# Antibody Fv variants against a bacterial CHY-type domain

Target, a bacterial CHY-type domain-containing protein: MIYGINTDKCGRCVHYHTKNDIAALECRRCQQFFACYQCHDQLRDHKFVPMPVKNTRPIQCGNCGYRLTVDQYQTYQCPQCGHEFNYKCSKHKNIYFEN

Starting Fv: VH: EVQLVQSGAEVKKPGSSVKVSCKASGGTVRNYYISWVRQAPGQGLEWMGAIVMGSDFTNYAQKFQGRVTITADESTSTAYMELSSLRSEDTAVYYCARMDTDTNLIDYWGQGTLVTVSS VL: NFMLTQPHSVSESPGKTVTISCTRSSGNIGVHYVQWYQQRPGSAPTTVIYEDSKRSSGVPDRFSGSIDSSSNSASLTISGLKTEDEADYYCQSFDNEAQSVVFGGGTKLTVL

This is the structural model for those sequences.
């Protein structure tokens, strides 16, 4: 389940809805996947809590449902279905991930 | 189950405003939209806008932007829709409804509120 | 901005099957879920189909929903028609560009 505001079947949302905006991100506190941190912060009573990089799969491909490690995500392409992710979302890495 | 109970029918003059209430009970509405949909006599459904319960996020249909204001009171689980500058074509039944924020599914409807705009 | 087009009316005899179409004018019908609502005169609408093809609780299995990508449409199919099925039916989707819920124009089903 990908939570968000006005999400399509691939997890594009009110805030990010270009073709490649299909990466859903896990909030560590919620343990749920959200279309983006802004959707999370509008729907929850706390700010997005970043996931640790090591030994986690904190990204979900909205096209096929595959759960990626952070290392796999850095190619901005789903290793299972081949769909691209929006590489411009790399500017938000400190919101979503922590070392 | 969620129940949505709306305020009663209203008769209004052109140029005035109407405010319809929608009280939720019997279940959760936090983190859902309360959506507003109207239906003129003999016509189809027309979406007006929605508010996410538990936040300040609102979403308005472009046709109603500037005339509609949707608010909520979390302490009473009540949403409000105010429509200003009323005209005869605003005569309709106004529904509130619980709507998923993600899929936009409407799963519970209020009973409807008839607003009649006449001189 | 897109529209959802439904036939204005359909009619069919008890026991037969009817299909109500919902055609999206631009963009891809498959990008967002399609919901279907039933409305009897004087009553609020109720959900019959959600997420393209799932039946709402209490809806008989003779109601079904489907998506056809080639015609860019959704369909509500009602088999074994009963007189109680006589109602208005609306499809619903979402316009991402307009950030708006979109309803079809509605279809009056008459069971003769």
């Amino acid at each position: 389940m990908i939570y968000g505001i006005n999400t399509d079947k691939c997890g594009r949302c009110v805030h990010y809805h270009t073709k490649n905006d299909i990466a859903a991100l896990e909030c560590r506190r919620c343990q749920q996947f959200f279309a983006c941190y802004q959707c999370h912060d509008q729907l929850r009573d706390h700010k997005f809590v970043p996931m640790p990089v090591k030994n986690t799969r904190p990204i979900q491909c909205g096209n096929c449902g595959y759960r990626l490690t952070v290392d796999q995500y850095q190619t901005y392409q789903c290793p299972q279905c081949g769909h691209e992710f929006n590489y411009k979302c790399s500017k938000h890495k400190n919101i979503y991930f922590e070392n | 189950e969620v129940q949505l109970v709306q305020s009663g029918a209203e008769v209004k003059k052109p140029g005035s405003s109407v405010k319809v209430s929608c009280k939720a009970s019997g279940g959760t509405v936090r983190n859902y939209y309360i959506s507003w949909v109207r239906q003129a006599p003999g016509q189809g459904l027309e979406w007006m806008g929605a508010i996410v319960m538990g936040s300040d996020f609102t979403n308005y249909a472009q046709k109603f932007q500037g005339r509609v204001t949707i608010t909520a009171d979390e302490s009473t689980s009540t949403a409000y829709m105010e429509l200003s500058s009323l005209r005869s074509e605003d005569t309709a039944v106004y529904y509130c409804a619980r709507m998923d924020t993600d899929t936009n599914l409407i799963d519970y409807w209020g009973q409807g509120t008839l607003v009649t705009v006449s001189s | 901005n897109f529209m959802l087009t439904q036939p204005h009316s359909v009619s069919e005899s008890p026991g037969k099957t009817v299909t109500i179409s919902c055609t999206r004018s631009s963009g891809n019908i498959g990008v967002h879920y399609v919901q279907w609502y039933q409305q009897r005169p004087g009553s609020a609408p109720t959900t019959v189909i959600y997420e393209d093809s799932k039946r709402s609780s209490g809806v008989p299995d003779r109601f079904s929903g489907s998506i056809d990508s080639s015609s860019n449409s959704a369909s509500l199919t009602i088999s074994g028609l009963k007189t109680e099925d006589e109602a208005d039916y609306y499809c619903q989707s979402f316009d991402n560009e307009a950030q708006s819920v979109v309803f079809g124009g509605g279809t009056k089903l008459t069971v003769l």

The site is mostly loop near the target's N terminus, plus the helical residues Q42 and L43. In the starting design, CDR-H3 runs along target G4 to T7, CDR-L1 meets target D8 and K9, and CDR-L3 reaches target N6, V14 and H17. CDR-H1 and CDR-H2 touch the helix.

Nothing here is measured in a lab: all structures and outcomes are computed predictions. Binder residues are labelled heavy or light, and numbering is sequential along each chain. Each variant is made from, and compared with, the best design so far, called the working design.

## 1. Heavy G54L

Heavy G54, in CDR-H2, has no consistent contact with the target. G54L seems to enhance predicted affinity greatly, and the variant becomes the working design.

The leucine lies against target L43 and R44. Heavy R30 also gains a salt bridge to target D45, and heavy S55 settles against target Q42, hydrogen bonding to its backbone. The nonpolar side chain probably fills space that glycine leaves empty, steadying its neighbours against the helix.

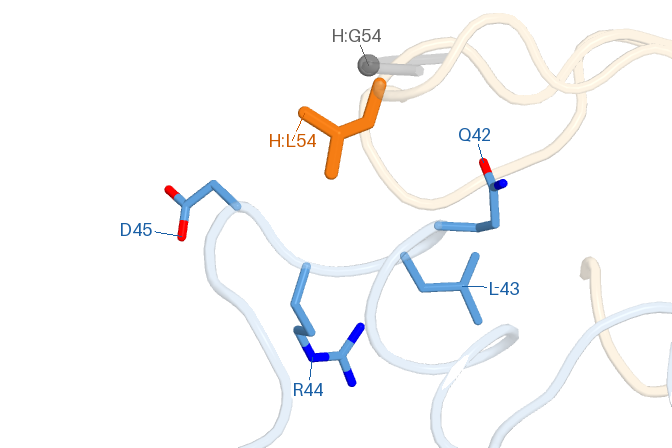
Heavy G54L, with the old side chain in gray, the new one in orange, and target Q42, L43, R44 and D45 in blue. Each close-up shows one of several predicted models, with close polar atoms joined by dashes; some don't hold up in repeat predictions, and the text doesn't count them.

## 2. Light H32N

Light H32, in CDR-L1, rests against target D8. H32N leaves the Fv an equally good binder in the prediction and is not carried forward.

Asparagine keeps the D8 contact, which suggests that a compact polar group is enough here. Heavy Y33 gains contact with target I5, while CDR-H3 loses some of its contacts with target N6 and T7.

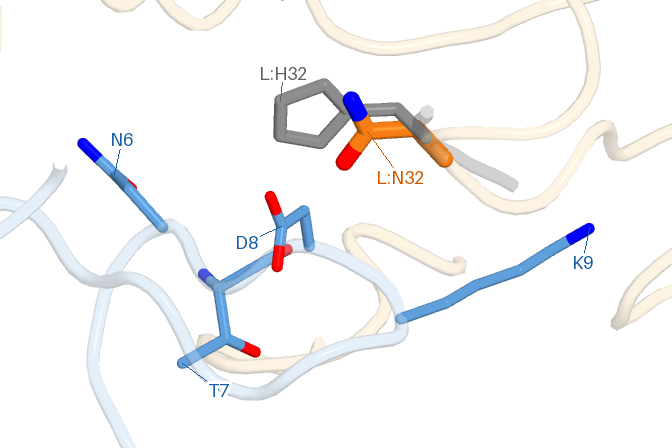
Light H32N with target N6, T7, D8 and K9.

## 3. Light V31H

Light V31, in CDR-L1, packs against target D8 and shares a backbone hydrogen bond with target K9. For the V31H variant, the interface is predicted to bind worse, so valine stays.

The backbone bond survives, but the D8 packing disappears, as does that of heavy D102 against target T7. The rigid imidazole ring probably cannot lie against D8 as valine does.

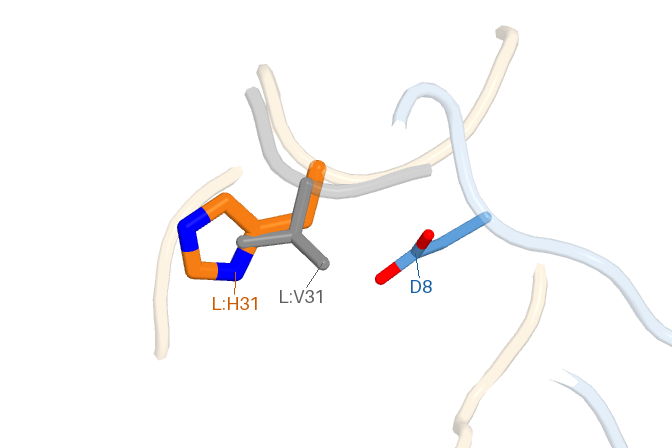
Light V31H beside target D8.

## 4. Light Y33Q

Light Y33, in CDR-L1, lies against target K9. The Y33Q variant probably binds the target worse, going by the prediction, and is set aside.

Glutamine still touches K9. Heavy Y33 picks up target I5, and heavy D102 stops packing against target T7. An aromatic ring offers lysine's long chain a broad, flat surface, which a flexible amide likely cannot match.

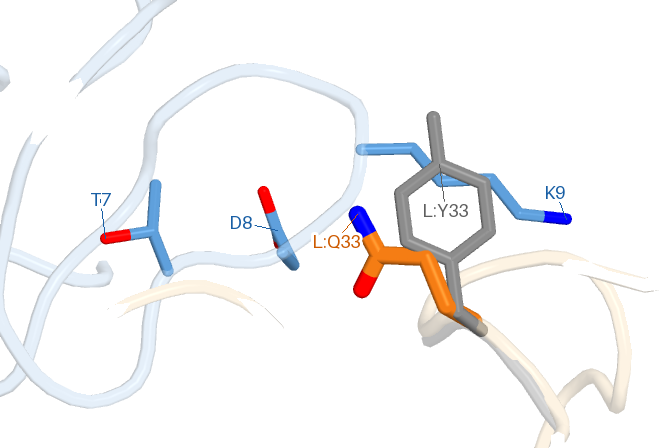
Light Y33Q with target T7, D8 and K9.

## 5. Light H32R

This edit puts arginine in place of light H32, which touches target D8. Under H32R, predicted affinity goes down sharply, and histidine is retained.

Arginine keeps the D8 contact and hydrogen bonds to the backbone of target N6 and T7. However, heavy D102 loses hydrogen bonds with target G4 and T7, and heavy N31 loses its bond to target L43. The long side chain may intrude on the stretch that CDR-H3 holds and unseat the heavy chain.

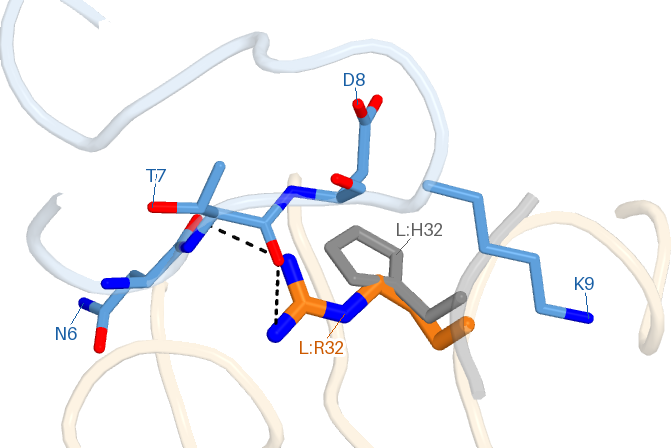
Light H32R with target N6, T7, D8 and K9.

## 6. Heavy N104Y

Heavy N104, in CDR-H3, hydrogen bonds to target N6. The computed verdict on N104Y is an equivalent binder, and the working design stands.

Tyrosine packs against N6 and bonds to the backbone of target N6 and T7. Meanwhile, heavy D102 loses its backbone pairing with target G4 and T7, and heavy Y33 its packing against N6. The gains and losses plausibly cancel.

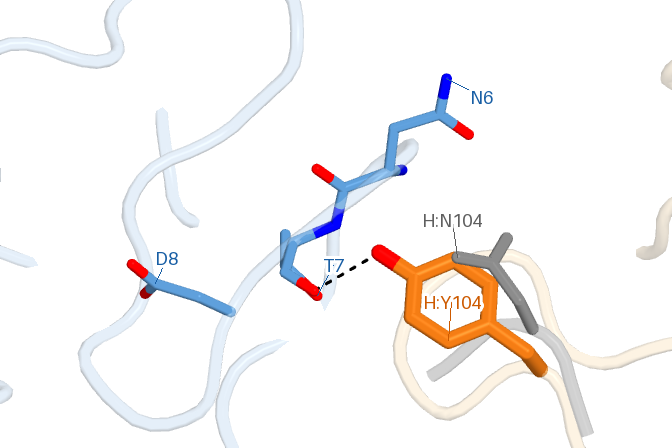
Heavy N104Y with target N6, T7 and D8.

## 7. Light Y33E

Glutamate replaces light Y33, the ring alongside target K9. Y33E seems to diminish predicted affinity severely and is dropped.

The complex cannot be modelled reliably, so no new contacts can be assigned. Although an acid might look like a natural partner for lysine, this result and light Y33Q together suggest that the ring is what matters. Light D52 already supplies K9 with a counter-charge.

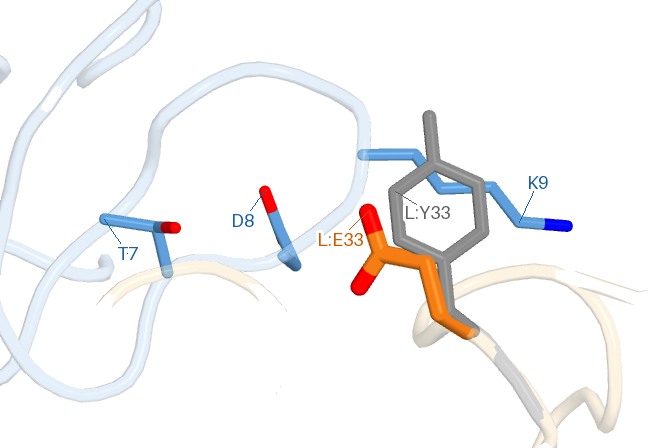
Light Y33E, overlaid on the working design's pose, with target T7, D8 and K9.

## 8. Heavy N59D

Heavy N59, in CDR-H2, only grazes target N6. N59D is predicted to leave the Fv an equally good binder and is not adopted.

Aspartate forms a hydrogen bond with N6. Such a bond replaces bonds to water, which may be why it brings no net benefit.

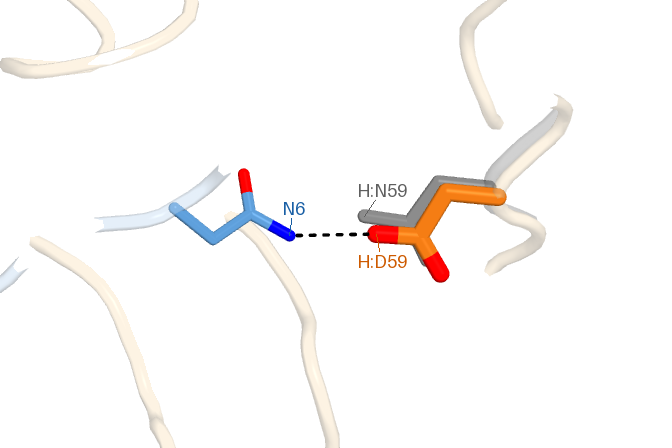
Heavy N59D beside target N6.

## 9. Heavy D102N

Heavy D102, in CDR-H3, bonds through its backbone to target G4 and T7 and packs against T7. For the D102N variant, the modelled interface binds better, and the edit joins heavy G54L in the working design.

The new side chain hydrogen bonds to the backbone of target I2 and G4, touches target Y3 and bonds to T7, while the backbone bonds to T7 persist. Unlike aspartate, asparagine can donate hydrogen bonds, which probably suits the exposed carbonyls of this target loop.

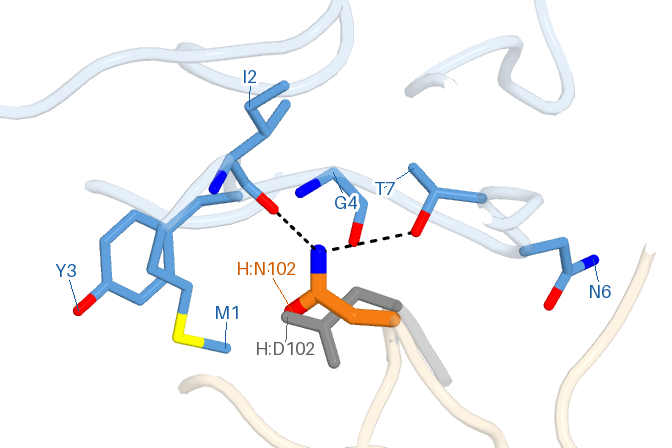
Heavy D102N with target M1, I2, Y3, G4, N6 and T7.

## 10. Heavy V52I

Heavy V52, in CDR-H2, makes only marginal contact with target Q42 and L43. The V52I variant is expected to bind the target about equally, so valine remains.

Isoleucine reaches target I5 and L43, but heavy T101 comes off I5 and heavy N102 loses a hydrogen bond to target T7. The extra carbon appears to redistribute contact more than add to it.

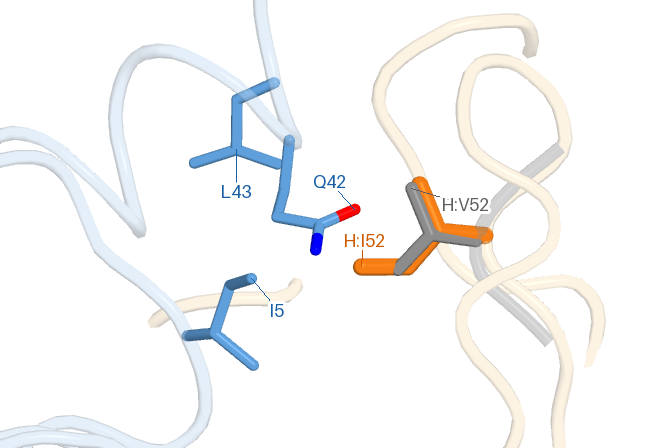
Heavy V52I with target I5, Q42 and L43.

## 11. Light G30F

Light G30, in CDR-L1, hydrogen bonds to target K9 through its backbone. Under G30F, computed affinity goes down, and the edit is discarded.

The backbone bond holds, and the ring finds no target partner. Light N96 loses its hydrogen bond to target H17, while heavy Y33 and light Q99 gain contact with target I5 and V14, respectively. These shifts do not clearly explain the drop, though a bulky nonpolar ring may sit poorly in this loop.

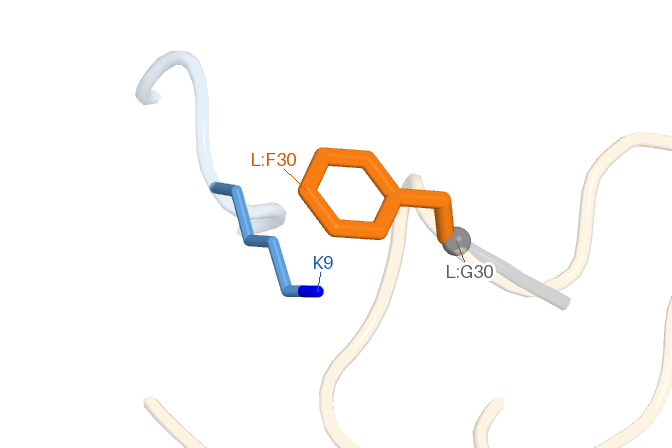
Light G30F beside target K9.

## 12. Light N96S

Light N96, in CDR-L3, both touches and hydrogen bonds to target H17. The predicted verdict on N96S is an equivalent binder, and the working design is unchanged.

The shorter serine hardly reaches H17, while heavy Y33 gains contact with target I5 and light Q99 with target V14. Either the H17 bond contributes little or the new packing offsets its loss.

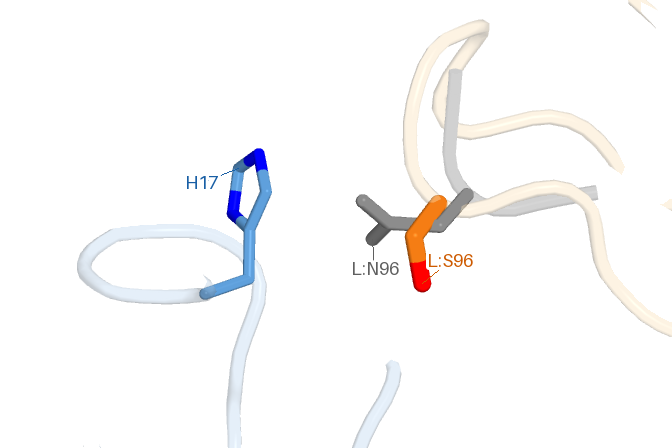
Light N96S beside target H17.

## 13. Heavy Y33L

Heavy Y33, in CDR-H1, hydrogen bonds to target N6 and packs against it. Y33L seems to enhance modelled affinity and is carried forward with heavy G54L/D102N.

Leucine itself scarcely meets N6, but heavy N59 now bonds to it, heavy V52 contacts target I5, and heavy T101 pairs backbones with target T7. Heavy T101 gives up packing against target I5 and L43, as heavy N102 does against target Y3. The benefit is probably indirect, with the smaller side chain letting neighbouring loops seat differently.

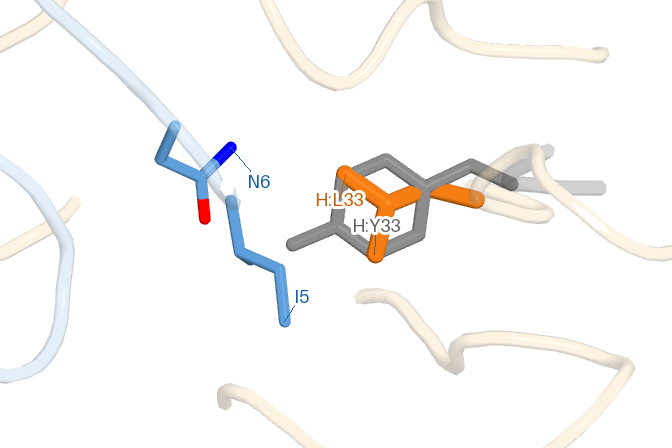
Heavy Y33L with target I5 and N6.

## 14. Light F94W

Light F94, in CDR-L3, sits against target N6. F94W leaves the Fv a weaker binder in the prediction, so phenylalanine is kept.

Tryptophan also touches N6, but heavy N102 loses its bond to the backbone of target G4. The larger ring may crowd this region and nudge CDR-H3.

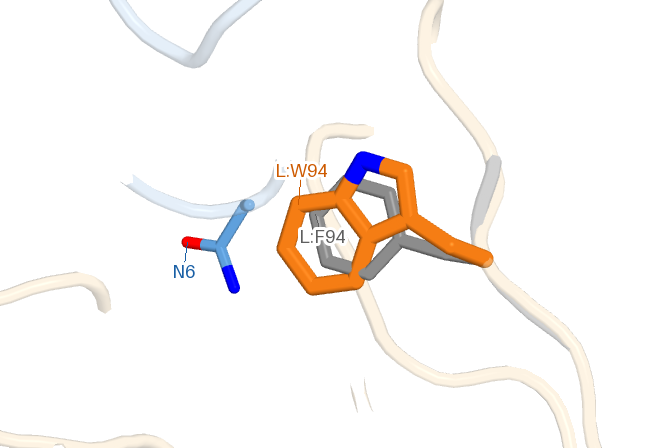
Light F94W beside target N6.

## 15. Light G30Q

Glutamine replaces light G30, whose backbone bonds to target K9. For the G30Q variant, the interface is predicted to bind no differently, and glycine stays.

The contacts are unchanged. Read alongside G30F, this suggests that the position does not require glycine and accepts a flexible polar side chain more readily than an aromatic one.

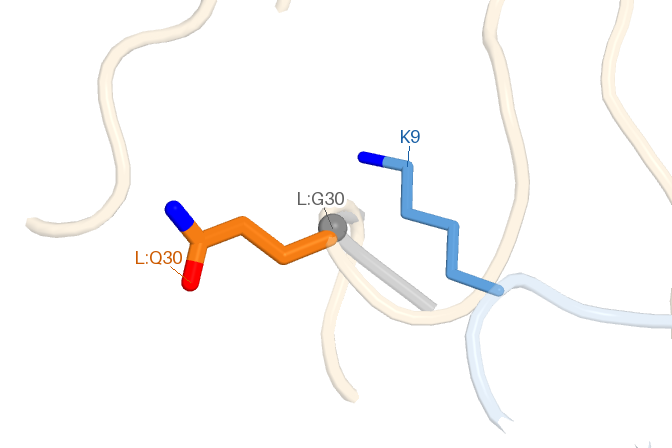
Light G30Q beside target K9.

## 16. Heavy N59H

In the current working design, heavy N59 hydrogen bonds to target N6. The N59H variant probably binds about equally, as modelled, and is not taken up.

Histidine preserves the bond. With aspartate also tolerated earlier, the position appears open to several polar side chains.

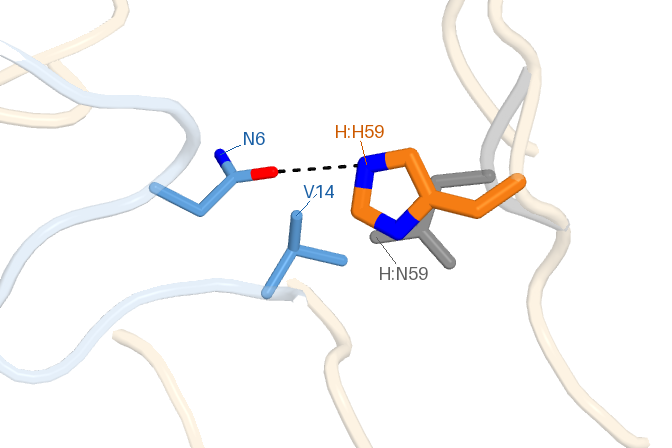
Heavy N59H with target N6 and V14.

## 17. Light V31E

Glutamate replaces light V31, which touches target D8 and pairs backbones with target K9. Under V31E, predicted affinity holds steady, and the working design keeps valine.

Both contacts persist, although the new negative charge lies near that of D8. Since V31H loses the D8 packing and fares worse, fit against D8 seems to count for more here than charge.

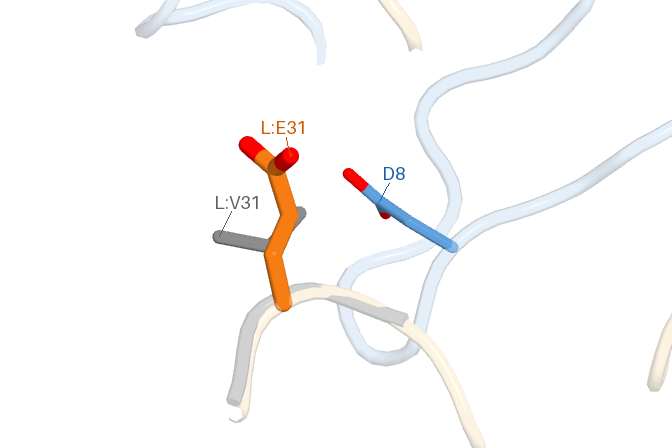
Light V31E beside target D8.

## 18. Heavy V52Y

Tyrosine replaces heavy V52, which now rests against target I5. The computed verdict on V52Y is a greatly impaired binder, and the edit is rejected.

Tyrosine leaves I5 for target Q42 and L43, bonding to the L43 backbone. Heavy L54 loses its packing against target L43 and R44. Heavy N31 trades its L43 bond for contacts with target Y3 and R44, and heavy R30 ends up near the like-charged R44. Given that isoleucine is tolerated, the ring is probably too large and displaces heavy L54.

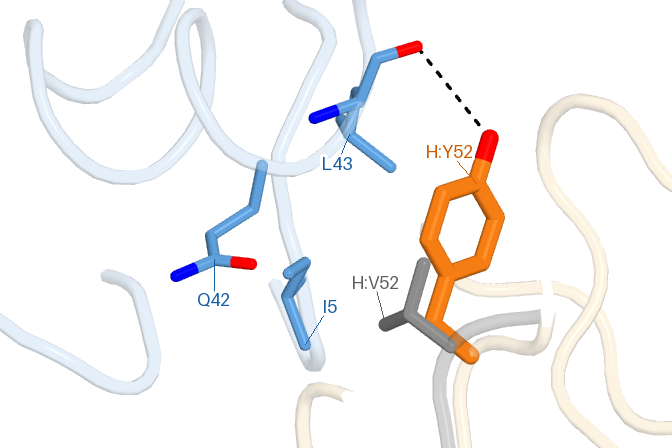
Heavy V52Y with target I5, Q42 and L43.

## The resulting design

The best design overall is heavy Y33L/G54L/D102N with the light chain unchanged. It is predicted to bind far better than the starting Fv, and its interface is modelled with confidence.

Final Fv: VH: EVQLVQSGAEVKKPGSSVKVSCKASGGTVRNYLISWVRQAPGQGLEWMGAIVMLSDFTNYAQKFQGRVTITADESTSTAYMELSSLRSEDTAVYYCARMDTNTNLIDYWGQGTLVTVSS VL: NFMLTQPHSVSESPGKTVTISCTRSSGNIGVHYVQWYQQRPGSAPTTVIYEDSKRSSGVPDRFSGSIDSSSNSASLTISGLKTEDEADYYCQSFDNEAQSVVFGGGTKLTVL

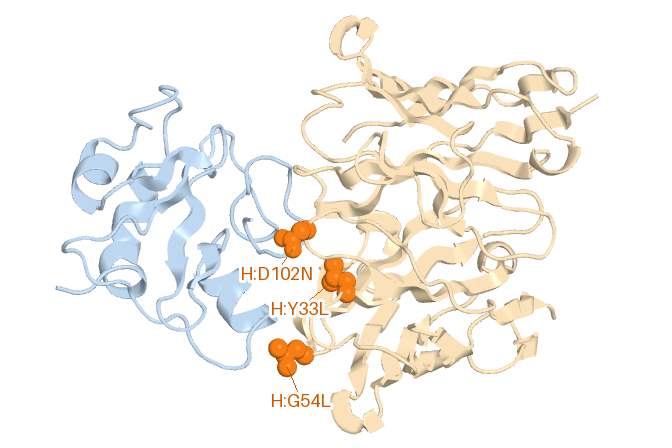
The whole final complex, with the target in pale blue, the binder in pale orange and the side chains that differ from the start as orange spheres.

## What this target wants from a binder

Around the target helix, the predictions favor moderately sized nonpolar side chains: leucine at heavy 54 against target L43 and R44, and valine or isoleucine at heavy 52 by target I5. Heavy F57 packs alongside, and heavy R30 pairs with target D45.

Along the target's N-terminal loop, they favor hydrogen bonding to the backbone through heavy T101 and a neutral donor, asparagine, at heavy 102. Leucine is preferred to tyrosine at heavy 33. At target D8 and K9, they favor an aromatic ring at light 33, a side chain at light 31 that stays against D8, and a compact polar residue at light 32. Heavy 59, heavy 104 and light 96 tolerate the substitutions tried.

The predictions argue against added bulk at heavy 52 and light 94, arginine at light 32, rings at light 30 or 31, and glutamine or glutamate at light 33. A side chain's own new contacts are a poor guide unless its neighbours' contacts are checked too.